# Designing a minibinder for an SRPBCC domain protein

The target is an SRPBCC domain-containing protein from Actinomycetes.

Target sequence: MNDSYTTTFTVPSTAAEVTDAITDPRAWWMTDIAGDTRQVGDEFSFEVPGVHYSRLRVTDLIPGELVVWEVVDGKVQFVADQDEWTGTRIRFAISSTDSGTTVRFTHEGLRPTDECYDACSGAWNLYAGASLRDLLVTGTGQPSSNPDEVTFQESARSSR

Starting binder sequence: SSSSSSRSSPLFYYLLSVLKYLIRRGADSEEDRELIKNVFRVLYSYADERQEEYLRELLEELQ

The two are predicted to dock like this:
């Protein structure tokens, strides 16, 4: 818990605008997110095929204060304990300050001892720490898209 | 202008970290080898010419 991944930033946006942005993860995390993201009980999924799958549930939503997602089913397919995301919680704590609105992002249960930590924490730095912040500051985030189906010429590339 | 020096999406860097993890750990099973191949394929779909050269060098070191 105390060594769970966290990153914090402050933006000029209102706490309500921050809440709205967080609950629109297609705008800053993955454009391919399937499902609903806007109310307690909603479920959505994040997937990079063959690498990482998570189904998440919105468990807490207090506008301007708190958004929490629970990972209800996770498969981190490149590590031995593929379930290490399952049961963890992704928490956005929102507070108003004199200089704006501060977002403290914590992935409760994602710890340096987890096999995926270097890859997953690096990804969160870019998504939750940078893309979400950029969405709020500039109006444009950097969500990713999975590639379209690739042509099946890959066997012909084996010599390269 | 902001995309010229960072053409790669955050997903590219995530997958690169995954690939480096898999290479360091070693491919002990057919499942591991298939995963490495799939991650390379996805990385190539995002890569520019310089990143493709880097990926090709990594692939050669595995063989």
């Amino acid at each position: 818990m105390n060594d769970s991944y966290t990153t914090t930033f402050t933006v000029p946006s209102t706490a309500a605008e921050v809440t709205d942005a967080i609950t629109d993860p297609r705008a800053w995390w993955m454009t391919d997110i399937a499902g609903d993201t806007r109310q307690v009980g909603d479920e959505f999924s994040f997937e990079v095929p063959g690498v990482h799958y998570s189904r998440l549930r919105v468990t807490d939503l207090i506008p301007g204060e708190l958004v929490v997602w629970e990972v209800v089913d996770g498969k981190v397919q490149f590590v031995a304990d593929q379930d290490e995301w399952t049961g963890t919680r992704i928490r956005f704590a929102i507070s108003s300050t004199d200089s704006g609105t501060t977002v403290r992002f914590t992935h409760e249960g994602l710890r340096p001892t987890d096999e995926c930590y270097d890859a997953c924490s690096g990804a969160w730095n870019l998504y939750a720490g940078a893309s979400l912040r950029d969405l709020l500051v500039t109006g444009t985030g950097q969500p990713s898209s999975n590639p379209d189906e690739v042509t099946f010429q890959e066997s012909a590339r084996s010599s390269r | 202008s902001s995309s010229s020096s960072s053409r790669s999406s955050p997903l590219f860097y995530y997958l690169l970290s995954v690939l480096k993890y898999l290479i360091r750990r070693g491919a002990d099973s057919e499942e591991d080898r298939e995963l490495i191949k799939n991650v390379f394929r996805v990385l190539y779909s995002y890569a520019d010419e310089r990143q493709e050269e880097y990926l090709r060098e990594l692939l050669e070191e595995l063989q």

Every structure and binding outcome here is a computed prediction, not a measurement.

## 1. Y14E/R25D/R41L

Is the Y14E/R25D/R41L variant predicted to bind more strongly or more weakly than the starting design?

Result: Far more weakly. In the starting binder, Tyr14 on helix 1 hydrogen-bonds to the target's His52 and nestles among Phe78, Ala119, Cys120 and Ala123. Arg25, further along, hydrogen-bonds to the target's Phe78 backbone, while Arg41 on helix 2 forms a salt bridge with target Glu154. The variant has no reliable placement. Putting a charge in Tyr14's largely nonpolar pocket is a plausible cause, though losing either arginine may contribute.

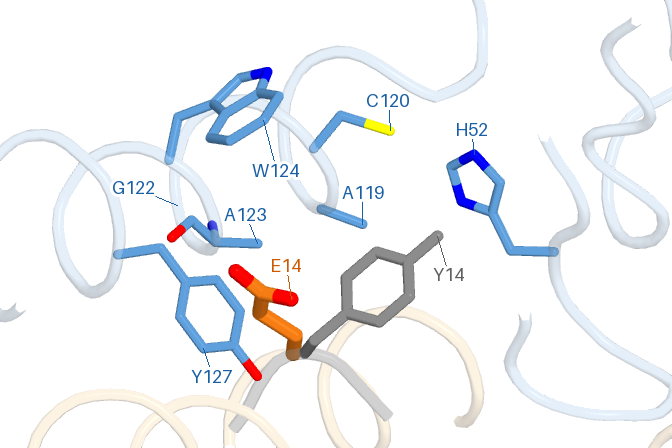
Y14E, laid onto the earlier pose, with the old side chain gray, the new one orange and target residues including His52, Cys120 and Ala123 blue. Each close-up shows one of several predicted models, with close polar atoms joined by dashes; the text counts only contacts that most of the models share.

## 2. Y14H/V42A/S45D

Would Y14H/V42A/S45D be a gain or a loss for predicted binding?

Result: A large loss. Again the model cannot place the binder with confidence. Histidine is smaller and more polar than tyrosine and may fill the pocket poorly. On helix 2, Val42 rests against the target's Pro147 and Ser45 grazes it, so shrinking one and charging the other could also hurt.

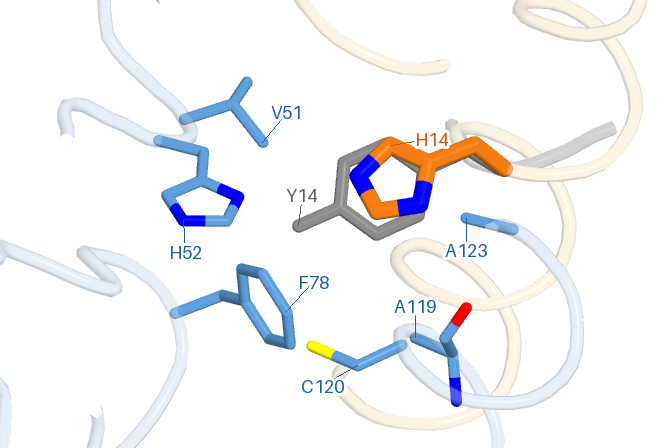
Y14H with the target's His52, Phe78, Cys120 and Ala123.

## 3. Y14F/S45A/R50E

True or false: Y14F/S45A/R50E and the starting design are predicted to bind about equally?

Result: True. Phe14 gives up the hydrogen bond to the target's His52 but stays among Phe78, Ala119, Cys120 and Ala123 and reaches Val51. This suggests that the large nonpolar ring matters more than its hydroxyl. The binder's Ala45 makes no lasting contact, nor does position 50 on helix 3, before or after.

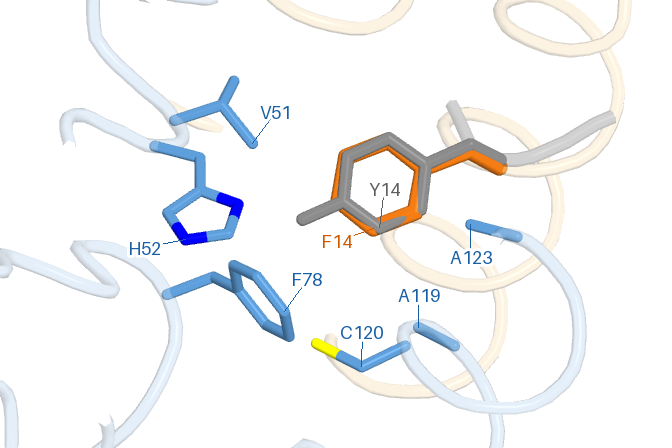
Y14F with the target's Val51, His52, Phe78 and Ala123.

## 4. Y13D/L15F/L22A

Could Y13D/L15F/L22A raise the binder's predicted affinity?

Result: No, it likely lowers it sharply. These helix 1 positions supply nonpolar contacts: Tyr13 with the target's Leu126, Leu15 with Val51 and Leu22 with Phe78. Adding charge to the first, enlarging the second and trimming the third leaves no dependable pose, and their effects cannot be separated.

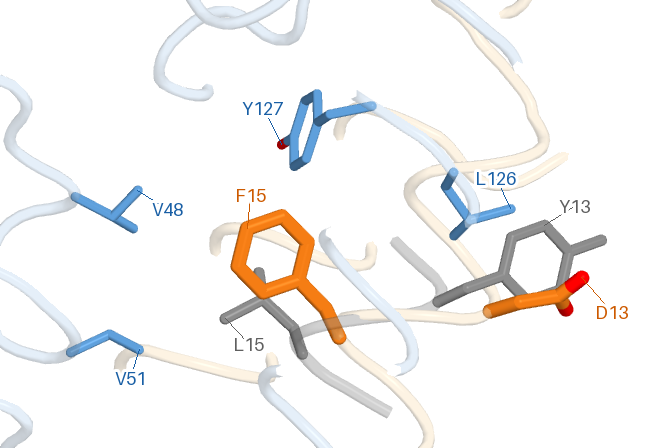
L15F and Y13D with the target's Val48, Val51, Leu126 and Tyr127.

## 5. L15E/R56E

Is L15E/R56E a stronger or weaker binder than the starting design in the model?

Result: Much weaker. Where Leu15 sits against the target's Val51, Glu15 only brushes Val48 and Val51. The binder's Leu22 also leaves target Phe78, and new contacts from Leu35 to target Val51 and Arg41 to target Phe152 do not compensate. Position 56 on helix 3 stays clear of the target, so a carboxylate beside two valines is the likelier problem.

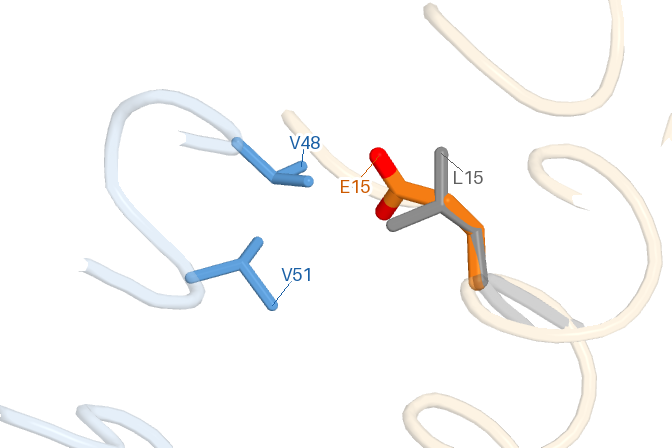
L15E with the target's Val48 and Val51.

## 6. L35V/L59P

Would L35V/L59P be a predicted gain or loss for binding?

Result: Neither one. On helix 2, the smaller Val35 keeps leucine's contact with the target's Phe78 and adds Gln77, although the binder's Val18 slips off target Val51. Proline usually disrupts helices, but position 59 lies near the end of helix 3 without a lasting target contact, which may explain the tolerance.

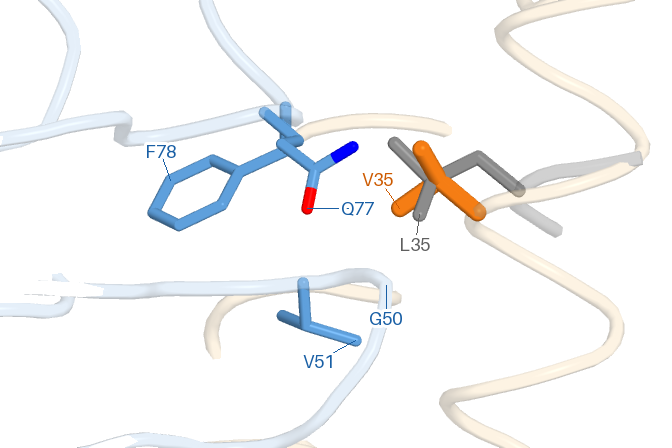
L35V with the target's Gln77 and Phe78.

## 7. V18M/L35M/S45M

True or false: V18M/L35M/S45M has about the same computed affinity as the starting design?

Result: False; it is far lower. Met18 on helix 1 still meets the target's Val51 and Phe78, Met35 still meets Phe78, and Met45 now presses on Pro147 and Phe152. The binder's Tyr46 also gains a hydrogen bond to target Asn146. However, Arg25 loses its bond to the target's Phe78 backbone, and Val42 leaves target Pro147. Three long side chains may push their neighbors out of position.

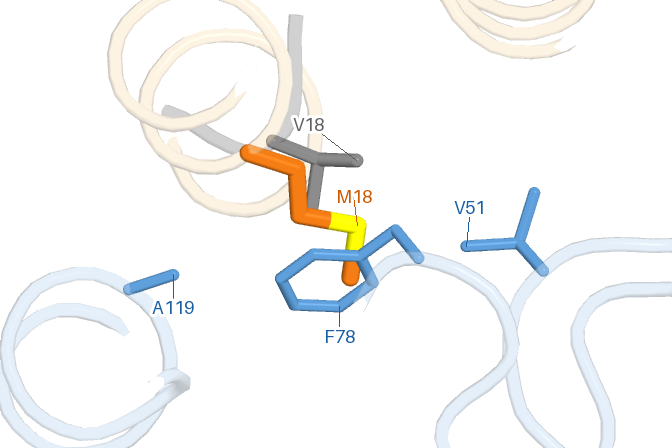
V18M with the target's Val51, Phe78 and Ala119.

## 8. P10L/L15F/V18Y

Could P10L/L15F/V18Y boost predicted binding?

Result: No, it likely reduces it greatly. The binder's Pro10, at the start of helix 1, lies against the target's Leu126 and Tyr127, while Leu15 and Val18 share target Val51. With all three enlarged, no convincing complex emerges. Two new aromatic rings may crowd Val51, but no single replacement can be blamed.

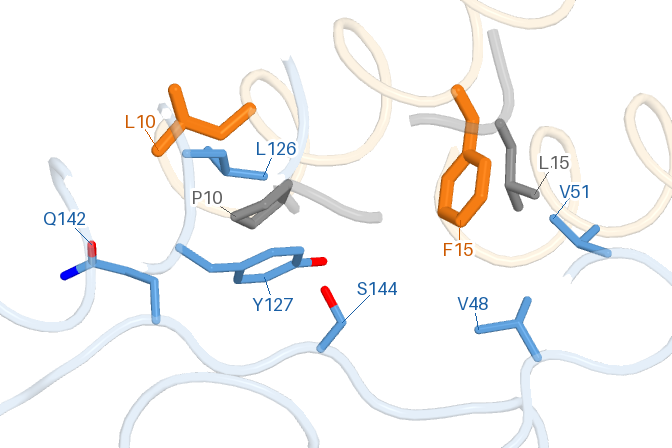
P10L and L15F with the target's Val48, Val51, Leu126 and Tyr127.

## 9. R56L/L59T

Is R56L/L59T expected to bind more strongly or more weakly than the starting design?

Result: Neither; it is about on par. Both positions are on the binder's helix 3, and neither engages the target steadily with its old or new side chain. Changing charge or polarity there appears to matter little.

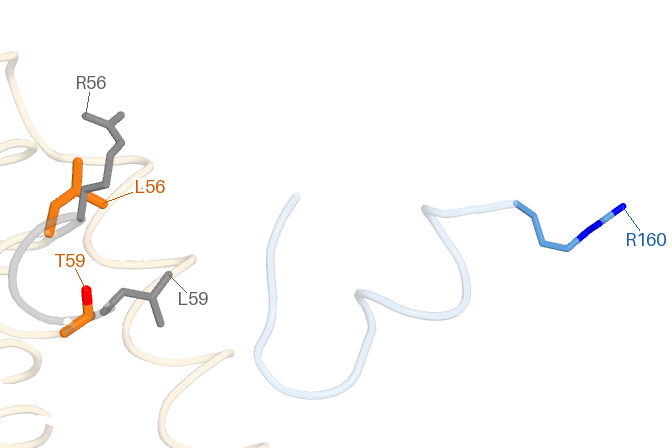
R56L and L59T with the target's Arg160.

## 10. Y13I/R25L

Would Y13I/R25L be a gain or a loss for modeled binding?

Result: A loss. The binder's Ile13 preserves tyrosine's contact with the target's Leu126. Leu25, however, has no side-chain donor to replace arginine's hydrogen bond to the target's Phe78 backbone, and it makes no stable contact. That missing bond is the more likely cause.

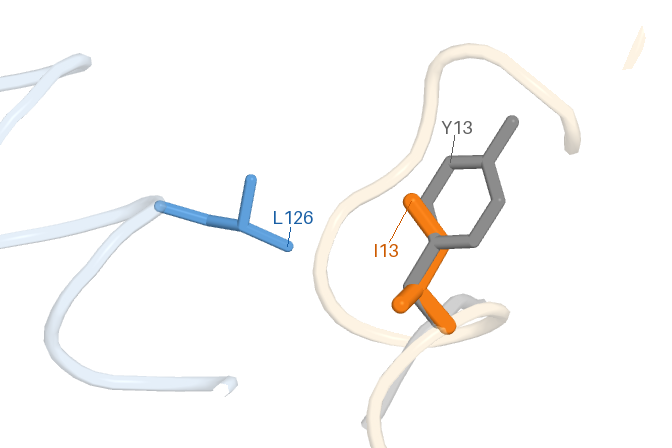
Y13I with the target's Leu126.

## 11. L11F/L22F/L59D

True or false: L11F/L22F/L59D is predicted to match the starting design in binding?

Result: False; it binds far worse in the model. On helix 1, Leu11 touches the target's Val48 and Ser144 and makes backbone-mediated hydrogen bonds with Tyr127 and Ser144. Phe11 adds target Pro147 but drops the Ser144 bond. Phe22 stays on target Phe78, and Asp59 stays off the interface.

Elsewhere, the binder's Arg24 gains a salt bridge to target Asp118, but Val18 loses target Val51 and Arg25 loses its hydrogen bond. The bulkier rings may unseat helix 1.

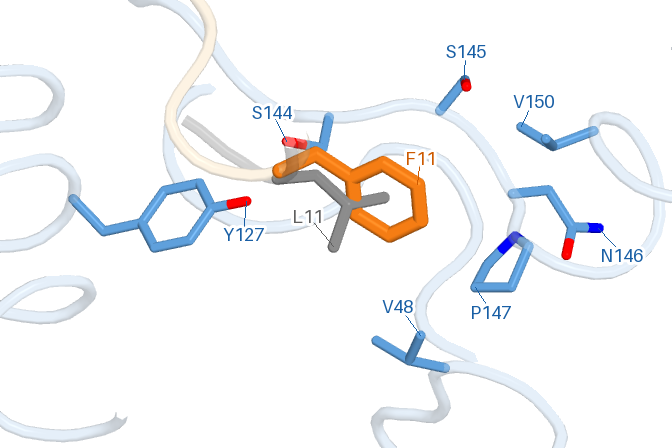
L11F with the target's Val48, Tyr127, Ser144 and Pro147.

## 12. S17D/V42L/S45A

Could S17D/V42L/S45A increase predicted affinity?

Result: Yes, it likely does. Asp17 on helix 1 keeps serine's contact with the target's Ala119. Leu42 trades valine's packing on target Pro147 for light touches across Val48, Pro49, Val51, Pro147 and Phe152, while Ala45 settles onto Pro147. The binder's loop residue Ser9 also gains a hydrogen bond to target Ser144.

Helix 2 may now suit this nonpolar patch better, but the credit belongs to the set, and S45A brings no evident gain in variant 3. All three replacements carry forward in the new best design so far.

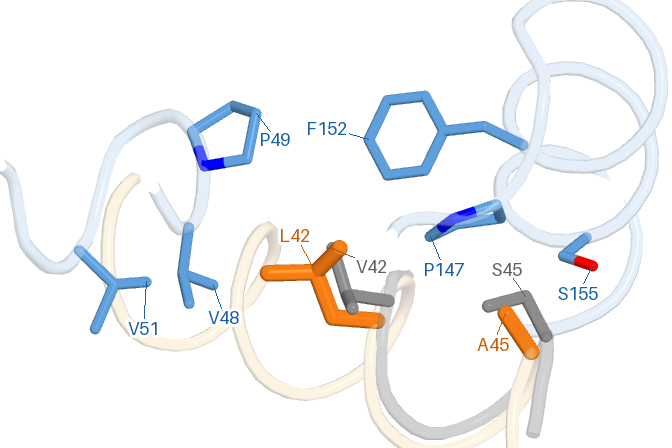
V42L and S45A with the target's Val48, Pro49, Pro147 and Phe152.

## 13. L22F/L42E/Y44R

Is L22F/L42E/Y44R predicted to be a stronger or weaker binder than the best design so far?

Result: Far weaker. Glu42 retains only a faint contact with the target's Pro49, as might be expected of a charge facing a nonpolar patch. Position 44 on helix 2 has no firm contact either way. Phe22 remains on target Phe78, and the binder's Leu35 gains target Gln77. As in variant 11, which shares L22F, the binder loses Val18's contact with target Val51 and Arg25's hydrogen bond.

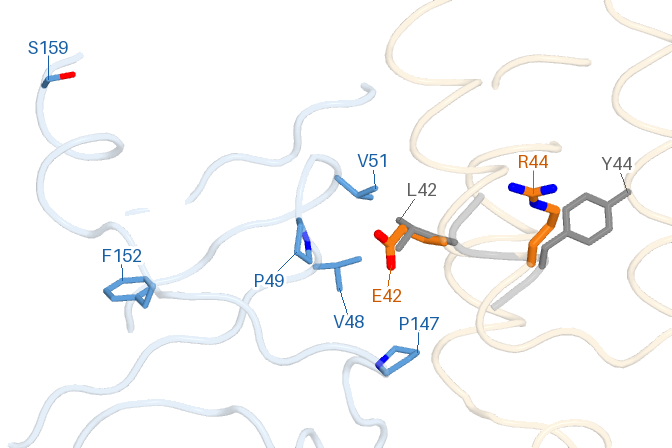
L42E and Y44R with the target's Pro49, Pro147, Phe152 and Ser159.

## 14. L11M/L22W/Y46Q

Would L11M/L22W/Y46Q be a gain or a loss for expected binding?

Result: A loss. Met11 keeps leucine's contacts and adds the target's Asn146, and Trp22 still meets Phe78. On helix 2, Gln46 gives up tyrosine's hydrogen bond to the target's Ser145 backbone and only skims Pro147. The binder also loses the Ser9 and Arg25 hydrogen bonds and Val18's contact with target Val51. Those last two losses accompany every aromatic tried at position 22, hinting that a ring there displaces its neighbors.

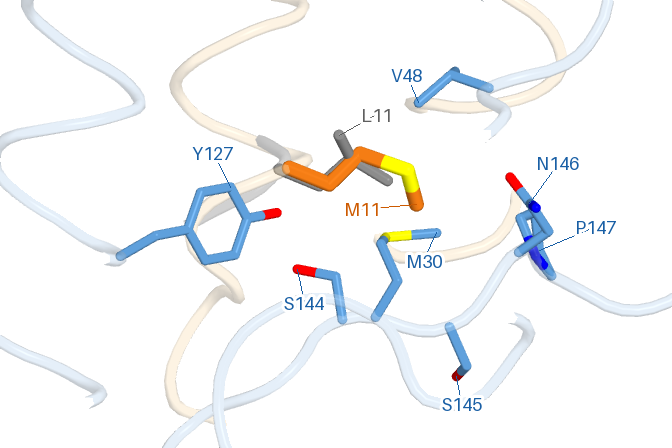
L11M with the target's Val48, Tyr127, Ser144 and Asn146.

## 15. P10V/L15Q

True or false: P10V/L15Q and the best design so far have similar predicted affinity?

Result: False; the variant's is far lower. The binder's Pro10 touches the target's Leu126, Tyr127 and Gln142, and Leu15 covers Val51. After the replacements, the model finds no trustworthy arrangement. Polar glutamine may suit Val51 poorly, and every variant that replaces Leu15 fares badly, although each also carries other changes.

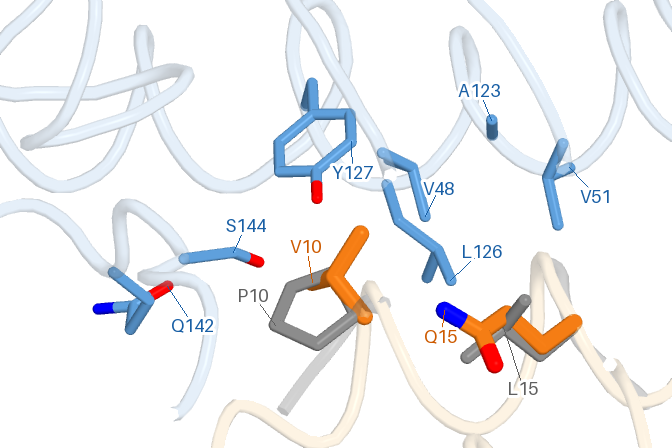
P10V and L15Q with the target's Val51, Leu126, Tyr127 and Gln142.

## 16. P10L/R41L/L59Y

Could P10L/R41L/L59Y strengthen computed binding?

Result: No, binding likely stays level. Leu10 keeps all three of proline's target partners. Arg41 only grazes the target's Phe152 in the best design so far, whereas Leu41 rests on Phe152 and Ala156 and makes a backbone-mediated hydrogen bond with Ser155. The binder's Tyr44 also reaches target Ser155, and Tyr59 contacts nothing steadily. The extra contacts bring no clear benefit, but the tolerance suggests that P10L and R41L are not the main problems in variants 8 and 1.

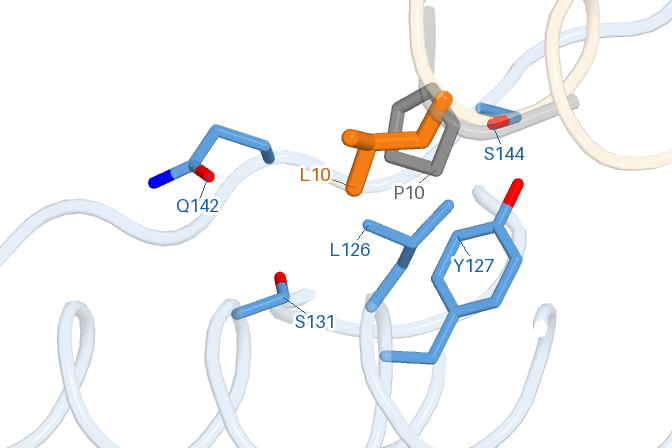
P10L with the target's Leu126, Tyr127 and Gln142.

## 17. Y14R/Y21F

Is Y14R/Y21F modeled as a stronger or weaker binder than the best design so far?

Result: Much weaker. Tyr21 on helix 1 lies against the target's Phe78, Val79 and Glu115 and hydrogen-bonds to Glu115, a bond phenylalanine cannot make. Arg14 brings a long, charged side chain to the pocket that holds Tyr14. No reliable pose results, as with glutamate or histidine at that position, so Y14R is the stronger suspect.

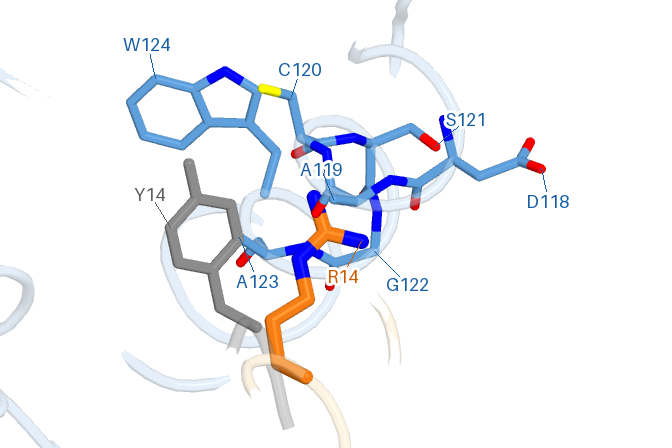
Y14R, laid onto the earlier pose, with the target's Asp118, Ala119, Cys120 and Ala123.

## 18. Y13I/V18I/Y21F

Would Y13I/V18I/Y21F be a predicted gain or loss for binding?

Result: Neither one. Ile13 holds the target's Leu126, Ile18 keeps Phe78 but not Val51, and Phe21 keeps tyrosine's packing without the Glu115 hydrogen bond. The binder also sheds Ser9's hydrogen bond and Tyr14's packing on target His52. Similar nonpolar side chains seem sufficient here, which points further toward R25L in variant 10 and Y14R in variant 17.

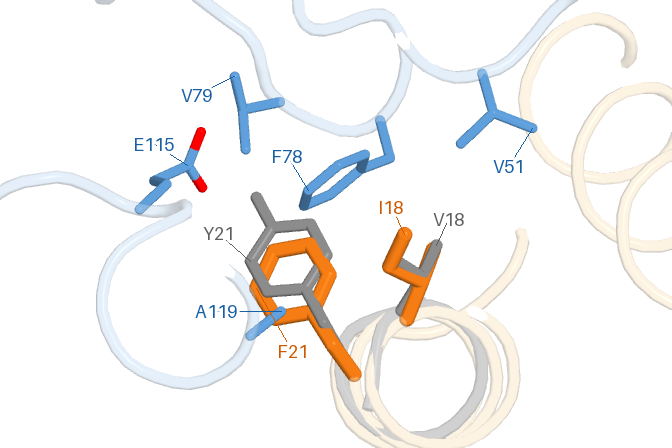
Y21F and V18I with the target's Val51, Phe78, Val79 and Glu115.

## 19. N38H/Y46I

True or false: N38H/Y46I and the best design so far are expected to bind about equally?

Result: False; the variant is predicted to bind better. On helix 2, His38 preserves asparagine's hydrogen bond to the target's Pro49 backbone and adds packing against Gly50. Ile46 gives up tyrosine's contacts with target Ser145, hydrogen bond included, but stays on Pro147. A ring against the glycine and a compact nonpolar group against the proline may fit better, though neither is tested alone. Both replacements are kept.

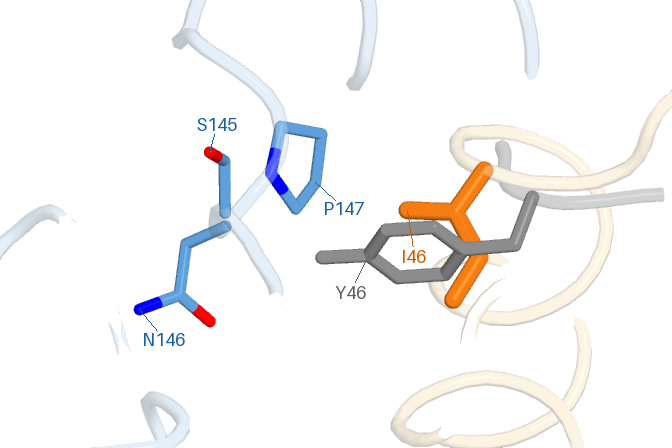
Y46I with the target's Ser145, Asn146 and Pro147.

## The final design

The best design overall is variant 19, carrying S17D/N38H/V42L/S45A/Y46I. It is predicted to bind better than the starting design, with a confidently modeled interface.

Final binder sequence: SSSSSSRSSPLFYYLLDVLKYLIRRGADSEEDRELIKHVFRLLYAIADERQEEYLRELLEELQ

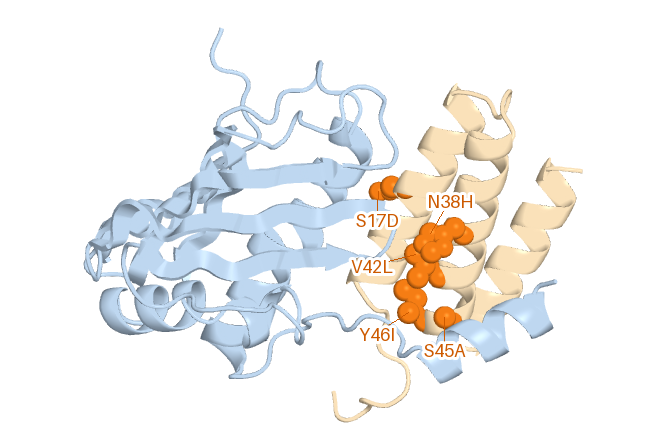
The final complex, with the target pale blue, the binder pale orange and side chains that differ from the start as orange spheres.

## What this target wants from a binder

On helix 1, the predictions favor tyrosine or phenylalanine at binder position 14, in the pocket around the target's Phe78, Ala119, Cys120 and Ala123. They favor keeping Leu11 by target Val48, Leu15 on Val51, Leu22 on Phe78, and Arg25 bonded to the Phe78 backbone. Binder positions 10, 13, 18 and 21, and position 35 on helix 2, accept some nonpolar alternatives.

On helix 2, they favor nonpolar Leu42, Ala45 and Ile46 around the target's Pro147 and Phe152, with His38 at the Pro49–Gly50 loop. These choices succeed in combinations, one including Asp17, so their individual value is uncertain. The positions tried on helix 3 appear to contribute little.

The predictions argue against glutamate, histidine or arginine at binder position 14, polar or aromatic replacements at 15, a charge at 42, and aromatic rings at 22. Extra bulk is also disfavored when it adds contacts while dislodging existing ones.